Mutating a minibinder against a DUF3846 domain-containing protein

The target was a DUF3846 domain-containing protein from Lactobacillales, represented by a sequence that may cover only one domain: MSYALKIYVKDEIVMSRKISWNDDNDLEVIQKSLNVDSADVQSLTDSIDAWVDDFGALKKGNYIIGLNINGNNYQLVGKILLLGLDNKTGKTRGLSEKEMAWISQNIHIWQKPIGFIN

The starting minibinder had 71 residues: MLVDLSDPRAREFVALADRLIREHGPDLSPRMIVSAFRVYGPAKIQFTPDGVIVRVRHRGKEYLVPFPMPR

Here is the predicted structure of the unmutated complex.
């Protein structure tokens, strides 16, 4: 069982949701989950990536979401999709149940957006 | 590639793309493409109907390198 973790804003509250991951169609899952034409990827750890809208900061109506992981602060714009990275192959993979638990214990996500794109 | 074949760097990027496609075939993933091109500068993915375009910025110039990935 593996998952993607989607982080987004609803009613000015930062929400997260677990999405079932399918290795056969990584490109399509990323594109559909973010619903964007261009994506950027930010490494959060050696094995966890954050995928975001590459042009998110130019899109009116997006929120800026704050994350802290291992003492490092990140400001990410719009919807965020957390996924695993297979360091042996370099391929994106789903997050394991163990990784999902680790994220819940070790990544602090601000409950309210830290900014907004006018 | 599409941008300017008279540019030696563009030809090098097309050659790198061709090698990645040959070496990995259907196992090629967007993340592997980003990693390979980030040696040269910031690199991101543009989605297309038949694959992706990697957008890499190198020494102030942006290169658009297509990866047709029929899956």
């Amino acid at each position: 069982m593996s998952y993607a973790l989607k982080i987004y804003v609803k009613d000015e509250i930062v929400m997260s949701r677990k999405i079932s991951w399918n290795d056969d169609n990584d490109l399509e899952v990323i594109q559909k989950s973010l619903n964007v034409d261009s994506a950027d990827v930010q490494s959060l750890t050696d094995s966890i990536d954050a995928w975001v809208d590459d042009f998110g900061a130019l899109k009116k109506g997006n929120y800026i979401i704050g994350l802290n992981i291992n003492g490092n602060n990140y400001q990410l714009v719009g919807k965020i999709l957390l996924l695993g990275l297979d360091n042996k192959t370099g391929k994106t993979r789903g997050l394991s149940e163990k990784e999902m638990a680790w994220i819940s214990q070790n990544i602090h996500i601000w409950q309210k957006p830290i900014g907004f794109i006018n | 590639m599409l941008v300017d074949l008279s540019d030696p760097r563009a030809r090098e990027f097309v050659a790198l793309a061709d090698r990645l496609i040959r070496e990995h075939g259907p196992d090629l993933s967007p993340r592997m493409i980003v990693s390979a091109f980030r040696v040269y500068g910031p690199a991101k993915i543009q989605f297309t109907p038949d694959g992706v375009i990697v957008r890499v910025r190198h020494r102030g110039k942006e290169y658009l390198v297509p990866f047709p990935m029929p899956r």

The site on the target comprised a helix bearing Asp26 and Leu27, a strand running from Ser38 to Val41, and a neighboring surface that included Asp49, Trp51, Asp54, Phe55 and Lys91. The binder met it mainly with its second helix and first two strands. All structures described here, and all gains or losses in affinity, were computed rather than measured. Each variant was made from the best design so far, the incumbent, and compared with it.

1. Arg55Tyr + Arg71Ala was predicted to destabilize the complex greatly. In the binder's second strand, Arg55 had formed a salt bridge with target Asp54 and rested against Phe55, while the terminal Arg71 had paired with target Asp26. The variant could not be placed reliably, perhaps because neither replacement could complement an aspartate's charge.

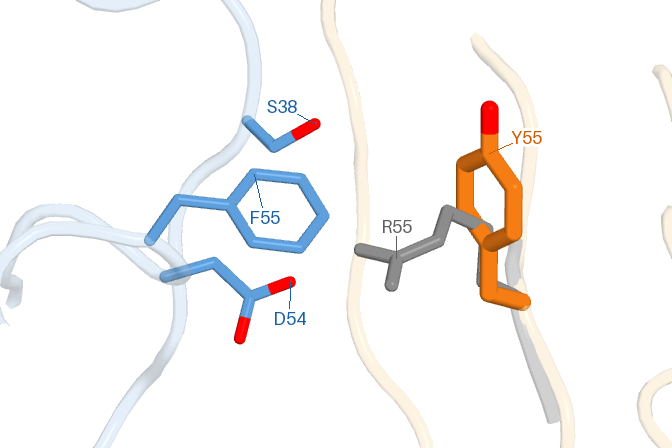
Arg55Tyr overlaid on the incumbent's pose near target Ser38, Asp54 and Phe55, with the old side chain gray, the new one orange and target residues blue. The close-ups each come from a single predicted structure, whose polar contacts are dashed; only those that persist from model to model count as bonds in the text.

2. With Arg31Ala + Met32Tyr, predicted affinity fell sharply. From the binder's second helix, Arg31 had lain against target Val41, Trp51 and Leu85 and formed a salt bridge with Asp49, and binder Met32 had covered target Gly90 and Lys91. No dependable pose emerged. Alanine lacks arginine's reach and charge, although the bulkier tyrosine may also have contributed.

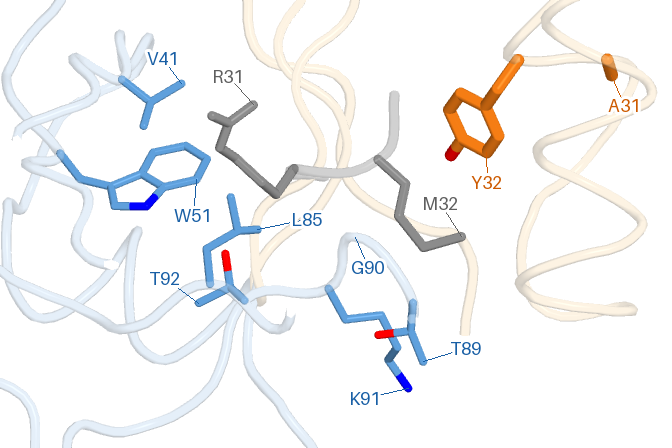
Arg31Ala + Met32Tyr overlaid near target Val41, Trp51, Leu85, Gly90 and Lys91.

3. The calculation strongly disfavored Asp27Glu + Lys44Tyr. The binder's loop residue Asp27 had paired with target Lys91, and Lys44 in its first strand had touched target Asp40 and bridged to Asp54. The new binding mode was uncertain. Glutamate preserved a charge whereas tyrosine removed one beside two acids, making position 44 the likelier, though unproven, cause.

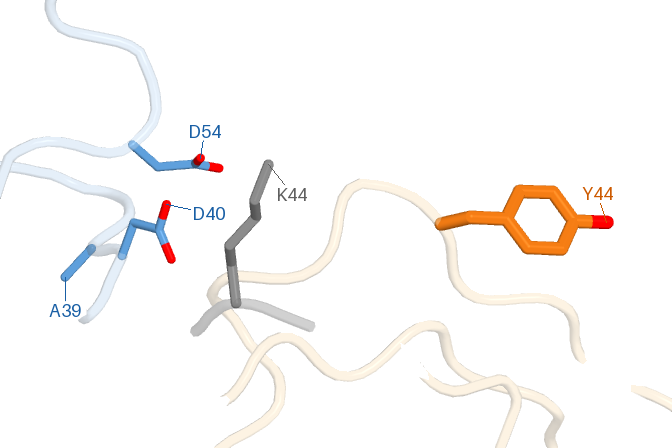
Lys44Tyr overlaid near target Ala39, Asp40 and Asp54.

4. Pro30Leu + Arg31Phe brought a large fall in predicted affinity. Binder Pro30, early in the second helix, had leaned on target Leu27, but the variant's contacts could not be assigned. Phenylalanine might imitate the nonpolar stem of binder Arg31, yet it could not replace the salt bridge to target Asp49.

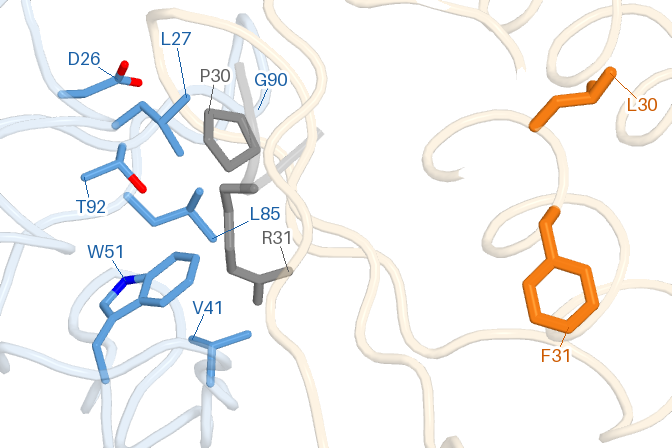
Pro30Leu + Arg31Phe overlaid near target Leu27, Val41, Trp51 and Leu85.

5. Arg31Glu + Ile45Val was heavily disfavored and gave no trustworthy pose. Glutamate at binder position 31 would be expected to repel target Asp49. Binder Ile45 had made a backbone hydrogen bond with target Ala39, which valine could in principle keep, but the effect of shortening that side chain was not isolated.

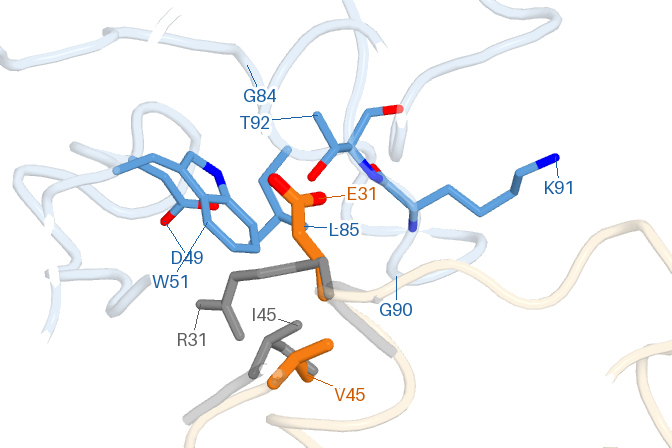
Arg31Glu + Ile45Val overlaid near target Asp49, Trp51 and Leu85.

6. Arg22Glu + Val39Pro was predicted to stabilize the complex, and this variant became the incumbent. Neither position, in the binder's first and second helices respectively, made steady contact with the target before or after. Elsewhere, binder Lys44 gained a salt bridge to target Asp40, and binder Phe47 lost its packing against target Val36 and Ser38. A small shift in the binder's seating was possible, but the contacts did not reveal which mutation helped, or how.

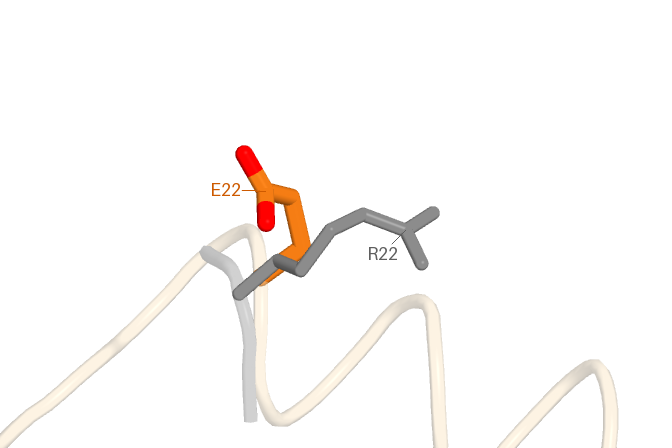
Arg22Glu, with no target residue close enough to be drawn.

7. Predicted affinity dropped steeply with Arg9Val + Asp27Arg. Position 9, in the binder's first helix, had no steady target contact with either side chain. At binder position 27, the salt bridge to target Lys91 gave way to an arginine that only grazed the lysine. That loss could not be separated from an indirect effect of valine, a relatively poor helix former.

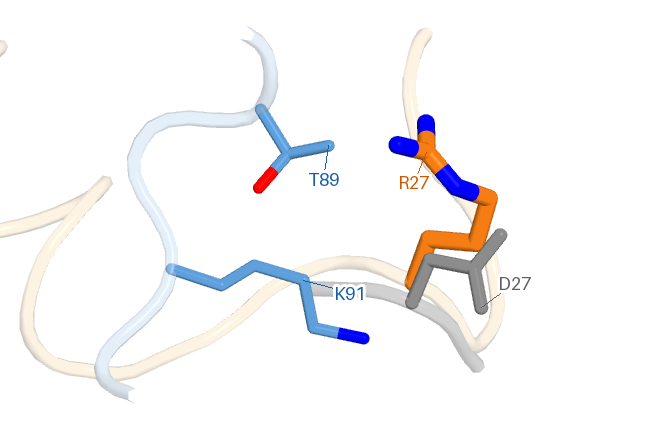
Asp27Arg beside target Thr89 and Lys91.

8. Arg31Asn + Arg38His was predicted to destabilize the complex severely. Like Arg31, binder Arg38 had projected from the second helix, pairing with target Asp40 and hydrogen bonding to the backbone of Val41. The variant had no well-defined placement, plausibly because two shorter, largely neutral side chains could not sustain the bridges to target Asp49 and Asp40.

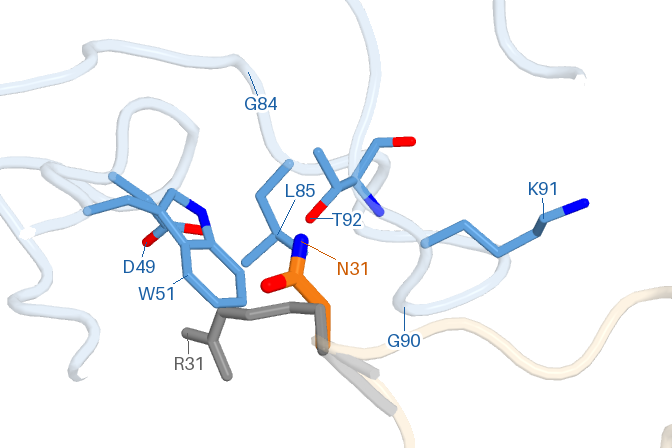
Arg31Asn overlaid near target Asp49, Trp51 and Leu85.

9. Ile45Val + Gln46Ser was strongly disfavored by the calculation. In the binder's first strand, the backbone of Ile45 had bonded to target Ser38 and Ala39, while Gln46 had merely brushed target Asp37 and Ser38. These contacts did not readily explain why the pose became unreliable, though smaller side chains may have supported the strand less well.

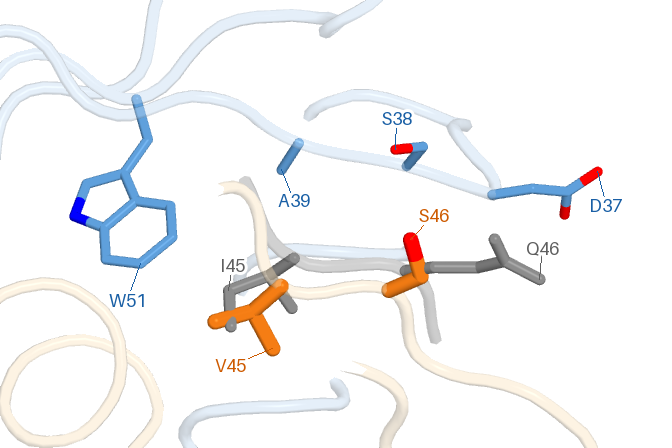
Ile45Val + Gln46Ser overlaid near target Asp37, Ser38, Ala39 and Trp51.

10. For Asp27Glu + Met32Asp, predicted affinity fell far below the incumbent's, and the geometry was unresolved. Binder position 27 kept the charge that had paired with target Lys91. At position 32, a short carboxylate was probably a poor substitute for the flexible, nonpolar methionine lying over target Gly90 and Lys91, but neither mutation was tested alone.

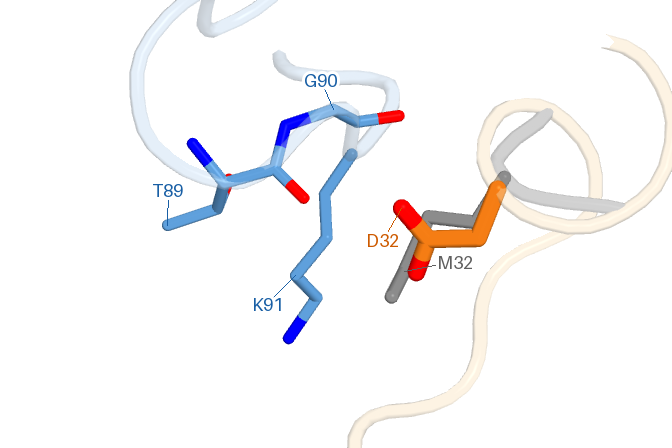
Met32Asp overlaid near target Thr89, Gly90 and Lys91.

11. A large destabilization was predicted for Pro30Asn + Ile45Ser. Binder Pro30 had touched target Leu27, and binder Ile45 had paired with the target strand. No convincing arrangement was found with the polar replacements, which may have weakened both nonpolar packing and local backbone order.

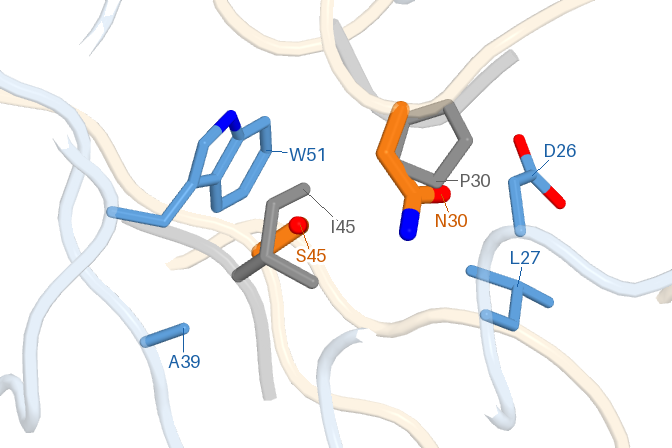
Pro30Asn + Ile45Ser overlaid near target Asp26, Leu27, Ala39 and Trp51.

12. Val34Lys + Pro66Arg greatly lowered predicted affinity and left the pose in doubt. Val34, in the binder's second helix, had nestled against target Val41, whereas Pro66 in its third strand had no lasting target contact. Placing a charge at a nonpolar contact could have been costly, as could disturbing the binder's fold.

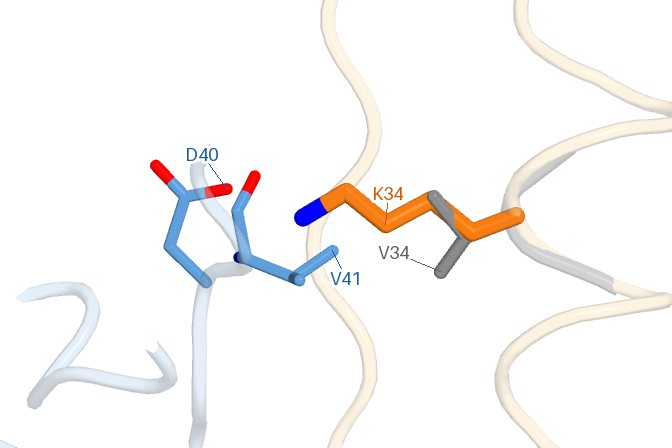
Val34Lys overlaid near target Asp40 and Val41.

13. With Asp27Arg + Ile45Leu, predicted affinity rose, and both mutations were carried forward. Binder Leu45 kept the backbone bonds to target Ser38 and Ala39 and now also reached Trp51, plausibly because leucine branches farther from the backbone than isoleucine. Binder Arg27 gave up the salt bridge and scarcely met target Lys91. Elsewhere, binder Ser29 gained a hydrogen bond to the backbone of target Thr92, binder Met69 settled against target Leu27, and binder Arg31 lost contact with target Leu85. Since Asp27Arg had also appeared in variant 7, the accompanying mutations evidently mattered, although leucine was never tested alone.

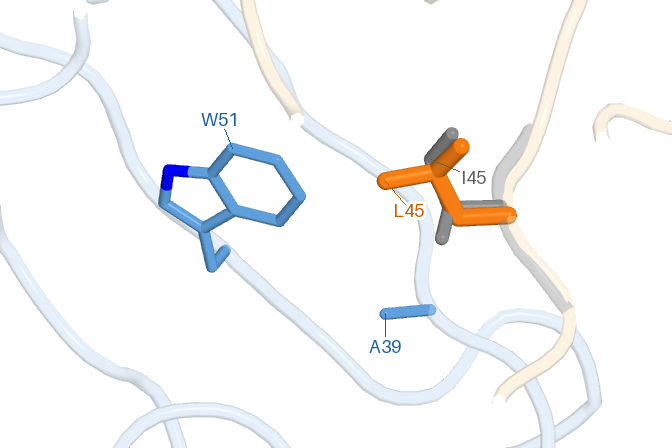
Ile45Leu beside target Ala39 and Trp51.

14. The calculation disfavored Arg27Leu + Gln46Met by a wide margin against the new incumbent. Binder Arg27 had made only glancing contact with target Lys91, as had binder Gln46 with target Asp37 and Ser38. Such marginal contacts did not explain why two nonpolar replacements left no credible pose.

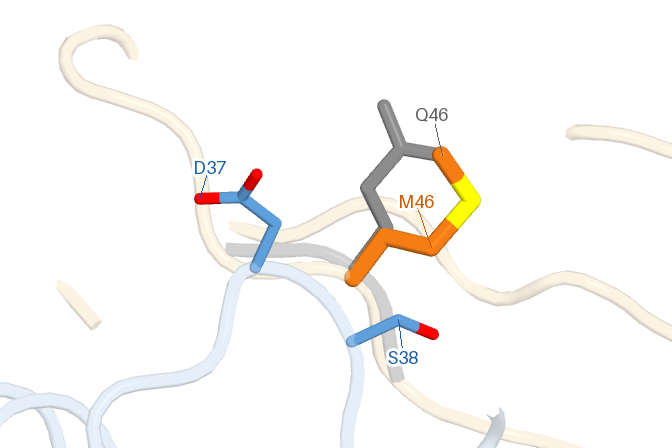
Gln46Met overlaid near target Asp37 and Ser38.

15. Arg31Asn + Leu45Trp was predicted to be highly destabilizing. Both original binder residues had packed against target Trp51, and the variant could not be positioned with confidence. Asparagine would forfeit the salt bridge to target Asp49, while tryptophan may have been too large for the space leucine had filled.

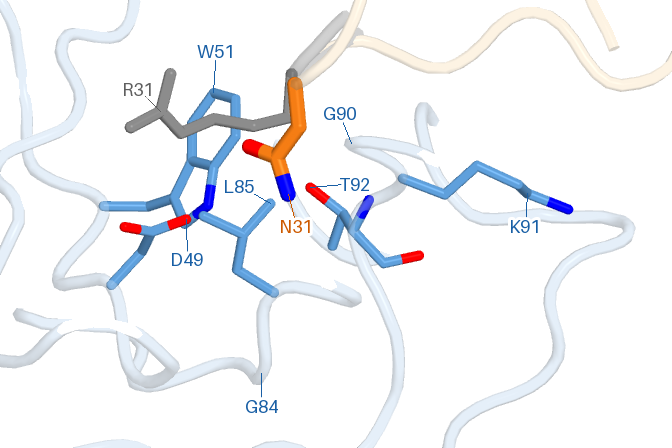
Arg31Asn overlaid near target Asp49, Trp51 and Thr92.

16. Arg27Leu + Met69Arg produced a steep fall in predicted affinity. Binder position 27 still only skimmed target Lys91. In the binder's terminal loop, Arg69 kept methionine's contact with target Leu27 and added a salt bridge to Asp26. Binder Pro30, Arg31 and Phe47 also gained packing against target Ile30, Leu85 and Ser38, respectively. These gains left the outcome unexplained and showed that added contacts need not improve a design.

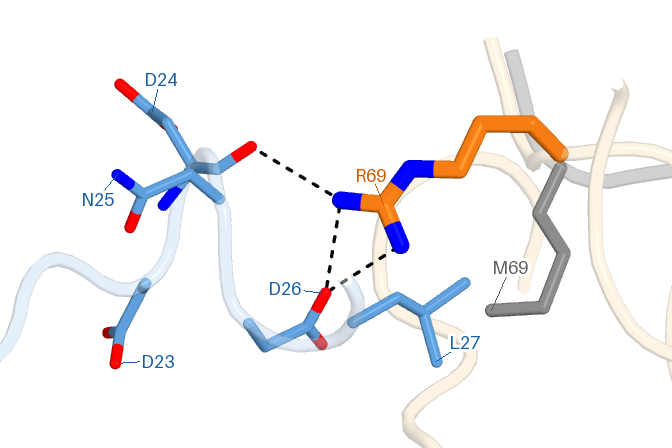
Met69Arg beside target Asp23, Asp24, Asp26 and Leu27.

17. Arg27Trp + Lys44Ala was strongly disfavored, with no reliable binding mode. Binder Lys44 had bridged target Asp40 and Asp54, and alanine could pair with neither. This offered a likely explanation, although tryptophan at binder position 27, previously just touching target Lys91, may have added a penalty.

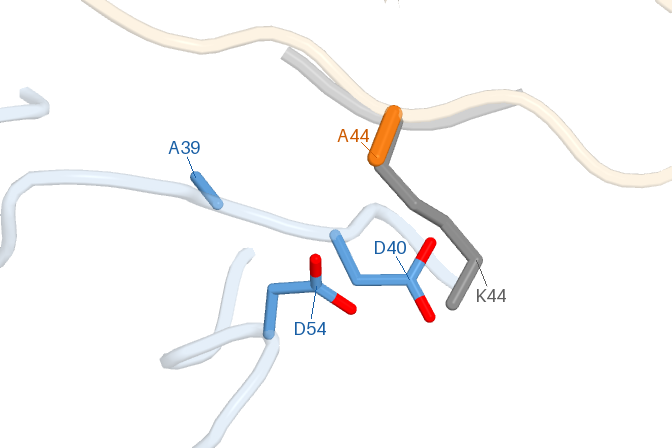
Lys44Ala overlaid near target Ala39, Asp40 and Asp54.

The best design was variant 13, carrying Arg22Glu + Asp27Arg + Val39Pro + Ile45Leu. The calculation greatly favored it over the start, and its interface was predicted with confidence.

Its sequence was: MLVDLSDPRAREFVALADRLIEEHGPRLSPRMIVSAFRPYGPAKLQFTPDGVIVRVRHRGKEYLVPFPMPR

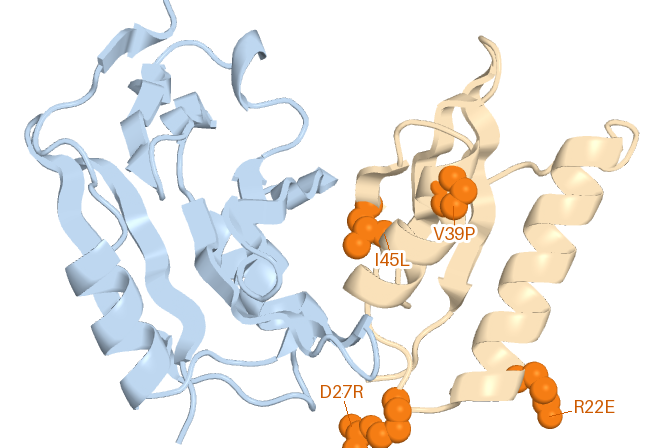
The whole final complex, with the target pale blue, the binder pale orange and side chains that differ from the start as orange spheres.

For this target, the predictions favored a binder that set long, positive side chains against the site's aspartates. Binder Arg31 met target Asp49 while lying along Trp51, Arg38 met target Asp40, Lys44 met target Asp40 and Asp54, Arg55 met target Asp54, and Arg71 met target Asp26. They also favored backbone pairing from binder positions 45 and 47 to target Ala39 and Asp37, with a medium-sized nonpolar residue, leucine, reaching target Trp51 from position 45. Nonpolar packing completed the modelled interface: binder Pro30, Phe47, Val52 and Met69 around target Leu27, binder Val34 on target Val41, and binder Met32 over target Gly90 and Lys91. The salt bridge to that lysine was dispensable.

The predictions argued against removing the interfacial positive charges, especially binder Arg31, against putting polar or charged residues at binder positions 30, 32 and 34, and against shrinking or greatly enlarging residue 45. Because the mutations always came in pairs, each of these single-position preferences remained an inference.